The target is a HAD hydrolase-like protein from Clostridiaceae.

Target sequence: MIKGVIFDLDGVLVSTDELHYEAWKRLAEELGIDNFTKEDNEKQRGVSRMESLEVVLQKGNKEYSQEEKVVLADRKNSYYVEMLQKLDSSALLNGAVETLKMLREKGYKTAVGSASKNAPLIIEKTGLSPLIDKISCGLDITKSKPDPEVL

Starting minibinder: QSSSLPDIIIILSADKRAPREMSREVIEALERELDAIEAALRAGEPPAPRPAPDPDGERFPAIDILAADGSALRLTLFPSN

Structure prediction before any mutation:
Amino acid sequence: MIKGVIFDLDGVLVSTDELHYEAWKRLAEELGIDNFTKEDNEKQRGVSRMESLEVVLQKGNKEYSQEEKVVLADRKNSYYVEMLQKLDSSALLNGAVETLKMLREKGYKTAVGSASKNAPLIIEKTGLSPLIDKISCGLDITKSKPDPEVL
Amino acid sequence: QSSSLPDIIIILSADKRAPREMSREVIEALERELDAIEAALRAGEPPAPRPAPDPDGERFPAIDILAADGSALRLTLFPSN
Repeated sequence: MIKGVIFDLDGVLVSTDELHYEAWKRLAEELGIDNFTKEDNEKQRGVSRMESLEVVLQKGNKEYSQEEKVVLADRKNSYYVEMLQKLDSSALLNGAVETLKMLREKGYKTAVGSASKNAPLIIEKTGLSPLIDKISCGLDITKSKPDPEVL
Repeated sequence: QSSSLPDIIIILSADKRAPREMSREVIEALERELDAIEAALRAGEPPAPRPAPDPDGERFPAIDILAADGSALRLTLFPSN
């Protein structure tokens, strides 16, 4: 019997790509880099936060110590978290709500598993909470066997 | 019928490099695959074709649903017992 369905969050139910882009763009502008574009942001997909910072810094002329780079990456993260407070249903991927409703109508339990500690906030702000039975965060479910307790 | 077949947890994931949408066609295909898995479980049969074993570790059966716009939804089947 299918016990339930666990969704990965980002890229399946929601996209936070625009918020990440806006946070990096805000950091770039503070550093005097006024030409950070969506094309530059595409180079940040699937890379680490420090590699993403290098994509931004390559657009400028100033060199930074490793310690300064950590501060800059943390600053970008604070902008991102601030923007999450204003997230709404526009971050929902097309078909996300319809899929969750279909699964629940069939009687399946629905859960979200995400590596991000922000998953509960994102689910709340996008309006998914009534459609999700459980949230498990801090664990990438695509890389490890899921704990049956999530359901 | 054998009660030794496990209950299954489905993991839904997408290619993180280019996720876009779950079109109506993807959603309908997902529903058909879930119905087929349930039917196989009730019949005491394996719920999905098996990929070749991964030489580095455990393998779990998976079903890929592909849309014309290049989006993909992967259903990974995990035993829950």

All structures and binding outcomes here are computed predictions, and none has been measured in an experiment.

## Round 1: M22R

The binder's M22, in a loop, lies against the target's V12, G95 and T99 and makes a backbone hydrogen bond with N94. Replacing it with arginine is predicted to weaken binding. R22 only grazes the target's G11 and N94, and the salt bridge from binder K16 to target D8 disappears. A charged side chain probably suits this largely nonpolar patch poorly. The starting design stays.

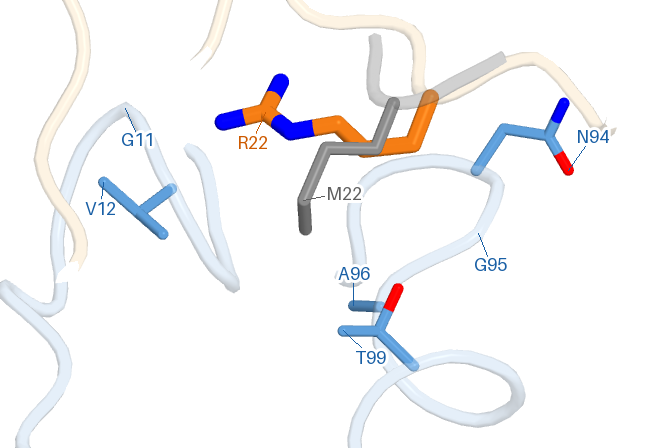
M22R beside target V12, N94, G95 and T99, with the old side chain gray, the new one orange and target residues blue. Each close-up shows one of several predicted models, with close polar atoms joined by dashes; some don't hold up in repeat predictions, and the text doesn't count them.

## Round 2: R17E/M22T

This round pairs threonine at binder position 22 with a charge reversal at loop residue R17, whose backbone hydrogen-bonds to the target's R45. The modelled interaction gets weaker, and neither change is kept. E17 finds no lasting partner. T22 holds on to the target's N94 and G95 but no longer reaches V12 or T99. Either change could be responsible.

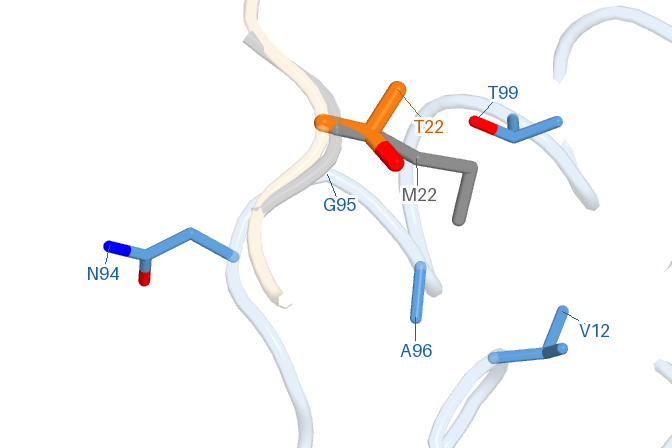
M22T with target V12, N94, G95 and T99.

## Round 3: I10S

I10, in the binder's first strand, rests on the target's I2 and V5 and pairs through its backbone with G4 and I6. Serine here is predicted to diminish binding and is dropped. The binder shifts position, S10 merely brushes target P146, and the neighboring backbone bonds to target M1 and K3 are lost. The isoleucine probably anchors the strand through hydrophobic packing that a small polar residue cannot supply.

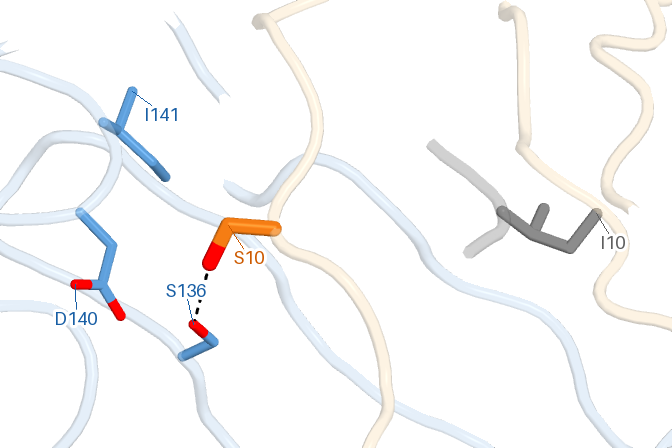
I10S, with the old binder laid onto the new pose, near target S136, D140 and I141.

## Round 4: L34K

L34 sits in the binder's first helix, against the target's I2. With lysine in its place, the design is far inferior by the score and is discarded. No reliable binding arrangement emerges, so there are no new contacts to interpret. The likely cost is putting a charge where a hydrophobic side chain is needed.

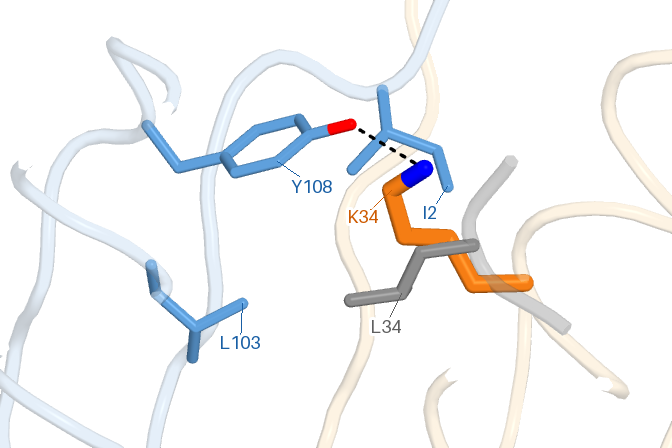
L34K with target I2, L103 and Y108.

## Round 5: L34A

The same binder leucine, which covers target I2, now becomes alanine. The modelled interaction gets much weaker, so leucine stays. A34 hardly reaches the target's I2 and Y108, and binder D7 and K16 lose their bonds to target M1 and D8. Together with the lysine result, this suggests that the position needs both nonpolar character and enough bulk.

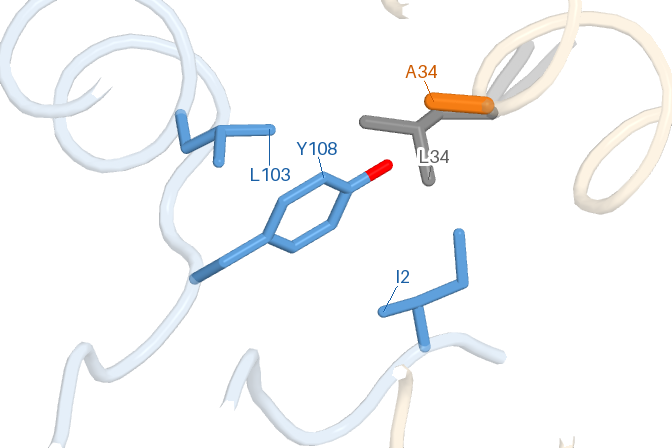
L34A with target I2, L103 and Y108.

## Round 6: I37S

One helical turn along, the binder's I37 also leans on target I2. The change to serine is predicted to weaken binding and is not kept. S37 makes only glancing contact with I2, and binder D7 and K16 again lose their bonds. Target I2 appears to favor hydrophobic cover from both helix positions.

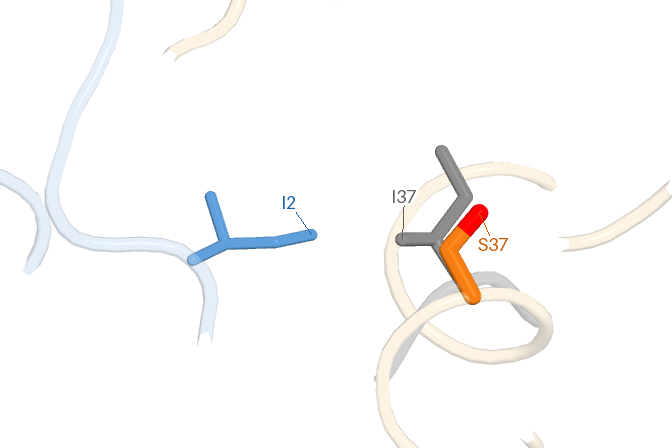
I37S with target I2.

## Round 7: R20S

The binder's loop residue R20 lies close to the target's R45, which is also positively charged. Serine here is predicted to boost binding. S20 lightly touches the target's G11, V12 and L93. Relief of charge repulsion is the likely benefit, and it comes even though binder K16 loses its salt bridge to target D8. R20S is carried forward in the best design so far.

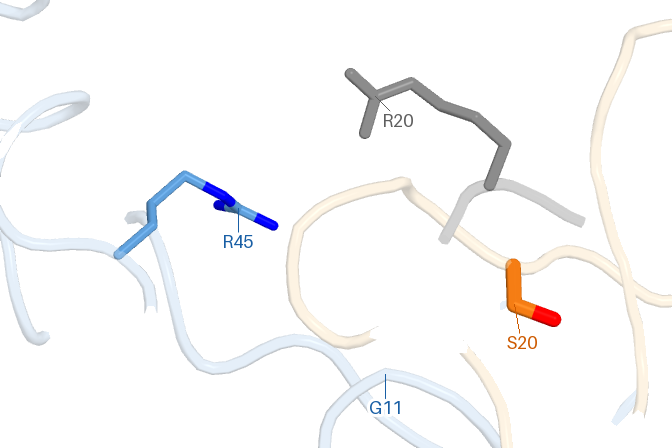
R20S with target G11 and R45.

## Round 8: I9V

I9, in the binder's first strand, fits against the target's I6, P148 and L151. Shortening it to valine leaves predicted binding about the same. V9 still meets I6 and L151 but gives up P148, which suggests that this contact is dispensable while a branched hydrophobic residue remains. The best design so far retains I9.

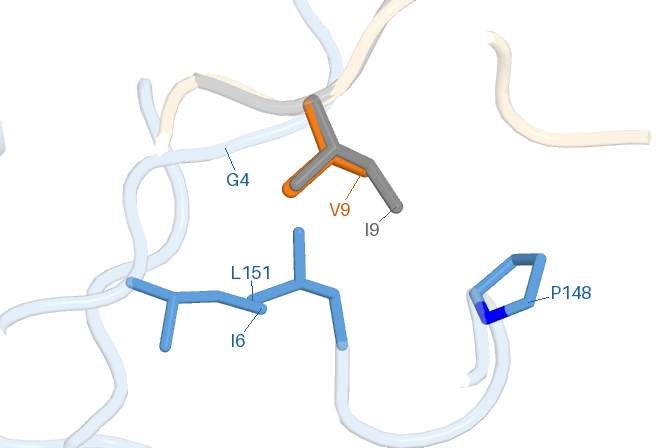
I9V with target I6, P148 and L151.

## Round 9: L12F

Further along that strand, binder L12 contacts the target's V5 and F7 and makes backbone hydrogen bonds with I6 and D8. Phenylalanine is predicted to diminish binding sharply and is rejected. F12 keeps the backbone bonds and the F7 contact, trading target V5 for target V12. Elsewhere, binder F78 comes away from target K145 and P146, while other contacts form, including a salt bridge from binder R24 to target E98. The ring may be too bulky, forcing the surrounding interface to readjust.

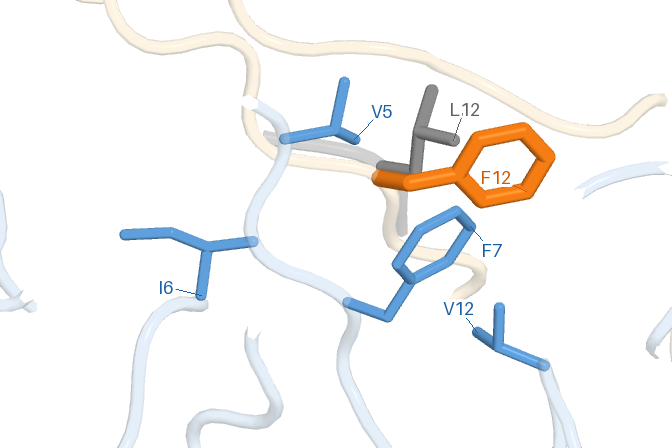
L12F with target V5, I6, F7 and V12.

## Round 10: E21Y

The binder's loop residue E21 rests against target N94. With tyrosine there, the modelled interaction is essentially unchanged. Y21 settles on target L93 instead, apparently exchanging one modest contact for another. The change is not adopted.

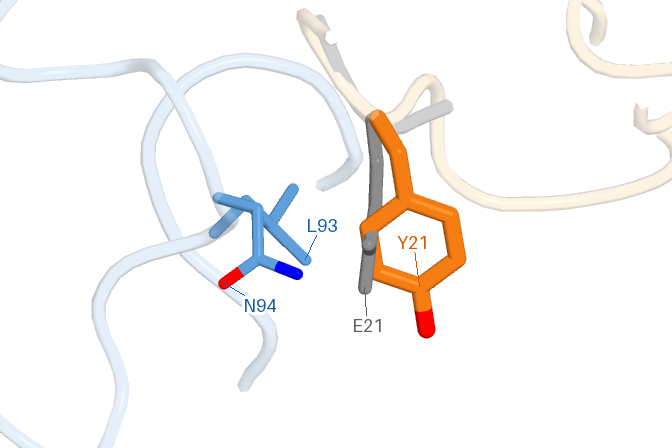
E21Y with target L93 and N94.

## Round 11: L12V/L41V

Two binder leucines become valine: L12, on the target's V5 and F7, and L41, in the first helix against target M1. The result is superior by the score to the best design so far, and both changes are carried forward.

Binder V12 keeps its backbone bonds and its contact with target F7 but lets go of V5, while V41 still touches M1. A backbone bond from binder P6 to target M1 appears as the one from D7 is lost. Valine favors strands, and a compact residue at position 12 would fit with the phenylalanine result. Neither change is tested alone, however, so the credit cannot be assigned.

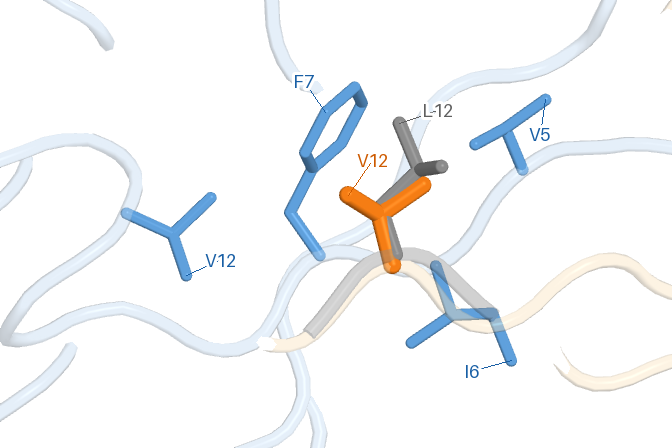
L12V with target V5, I6, F7 and V12.

## Round 12: D7L

At the start of the binder's first strand, D7 now has only faint contact with target M1. Leucine is predicted to weaken binding, so D7 stays. L7 makes backbone bonds with the target's M1 and K3 and lies against I2, while binder E38 stops packing against target Y108. That loss may matter, but the contacts do not clearly explain the outcome.

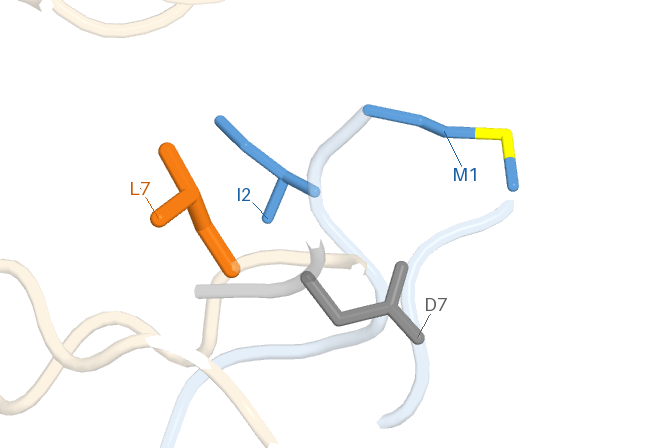
D7L, with the old binder laid onto the new pose, near target M1 and I2.

## Round 13: M22L/D56R

The binder's M22 currently spans the target's V12, G95, A96 and T99, whereas D56, in another loop, has no persistent target contact. Changing them to leucine and arginine gives a design that is inferior by the score and is set aside. L22 keeps only the backbone bond to N94 and the G95 contact, and R56 also stays clear of the target. Methionine's long, flexible, nonpolar chain may cover this patch better than any replacement tried, though an effect of D56R cannot be excluded.

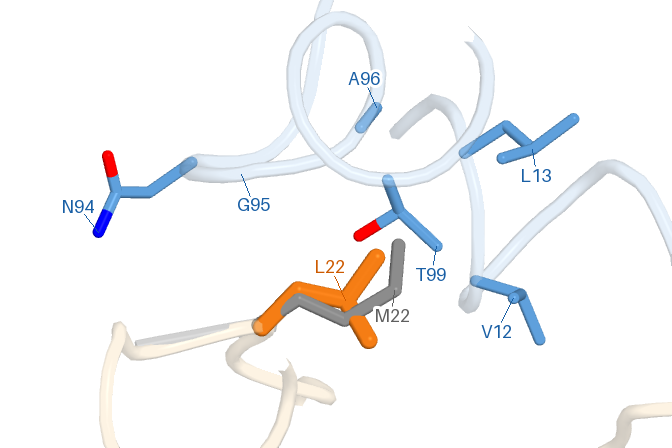
M22L with target V12, N94, G95, A96 and T99.

## Round 14: A14P

A14, in the loop after the binder's first strand, just skims the target's G11 and V12. With proline, the modelled interaction gets weaker, and the change is dropped. P14 presses against target D8 and V12, but binder I9 loses target P148. Since I9V tolerates that same loss, proline's restriction of the loop backbone is a more plausible cause.

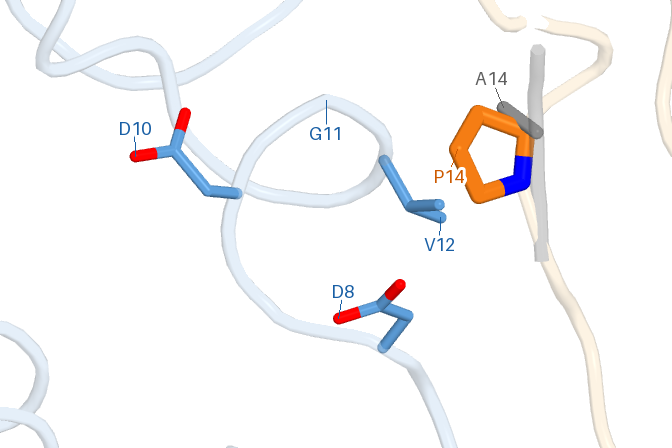
A14P with target D8, G11 and V12.

## Round 15: I8A

The binder's strand residue I8 engages the target through backbone hydrogen bonds to M1 and K3. Alanine is predicted to weaken binding greatly and is not kept. Those bonds survive, so the residue's own target contacts do not explain the drop. In the helix, binder L30 leaves target M102 and V41 leaves M1, although some new contacts form elsewhere. The isoleucine may support the binder's own fold, holding the helix in place against the strand.

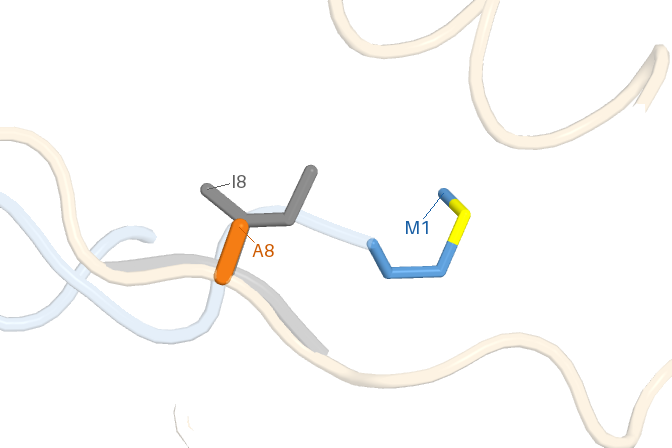
I8A with target M1.

## Round 16: F78D

F78, in the binder's third strand, lies on the target's K145 and P146. Aspartate here is predicted to diminish binding and is rejected. D78 makes no stable contact, not even with the oppositely charged K145, and binder M22 loses target V12 and A96. The ring probably offers a broad nonpolar surface to the proline and the lysine's carbon chain, which a short acid cannot replace.

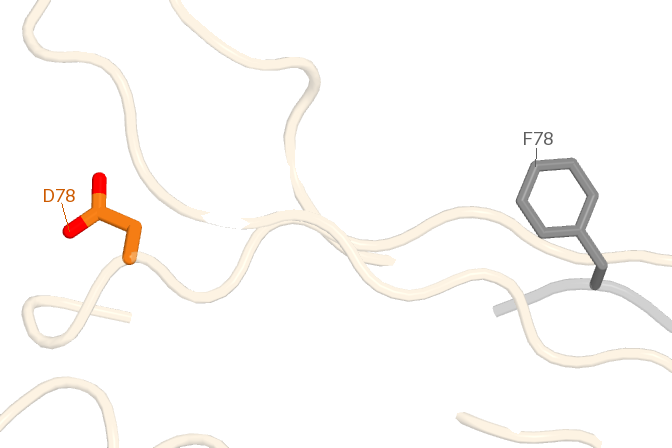
F78D, with the old binder laid onto the new pose and no target residue close enough to draw.

## The final design

The best design overall carries L12V/R20S/L41V. It is predicted to bind more strongly than the starting design, and its interface is modelled with confidence. In this complex, binder S20 makes a backbone bond with target G11, and the salt bridge from binder K16 to target D8 is present.

Final sequence: QSSSLPDIIIIVSADKRAPSEMSREVIEALERELDAIEAAVRAGEPPAPRPAPDPDGERFPAIDILAADGSALRLTLFPSN

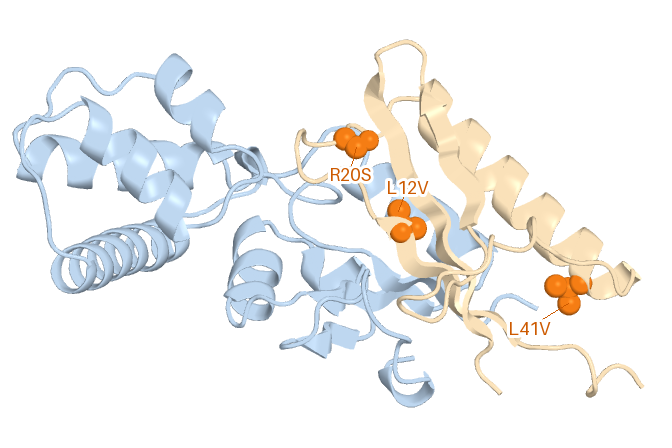
The whole final complex, with the target pale blue, the binder pale orange and side chains that differ from the start as orange spheres.

## What this target wants from a binder

The predictions favor a binder strand, positions 8 to 12, that pairs with the target's backbone from M1 to D8 and carries hydrophobic side chains. Isoleucine is preferred at 8 and 10, isoleucine or valine serves at 9, and valine or leucine suits 12 far better than phenylalanine.

On the binder's helix, the models favor sizeable nonpolar residues at 34 and 37 to cover target I2. Binder E31 and D35 form salt bridges with target K106, and E38 hydrogen-bonds to target I2 and Y108, though these positions are never varied. Elsewhere, the preferred binder residues are methionine at 22 for the patch from target V12 to T99, phenylalanine at 78 against target K145 and P146, and a small neutral residue at 20.

The predictions argue against positive charge at binder position 20 near target R45, charged or much smaller residues at the hydrophobic anchors, and proline at 14. Added contacts alone do not ensure stronger predicted binding, as D7L and A14P show.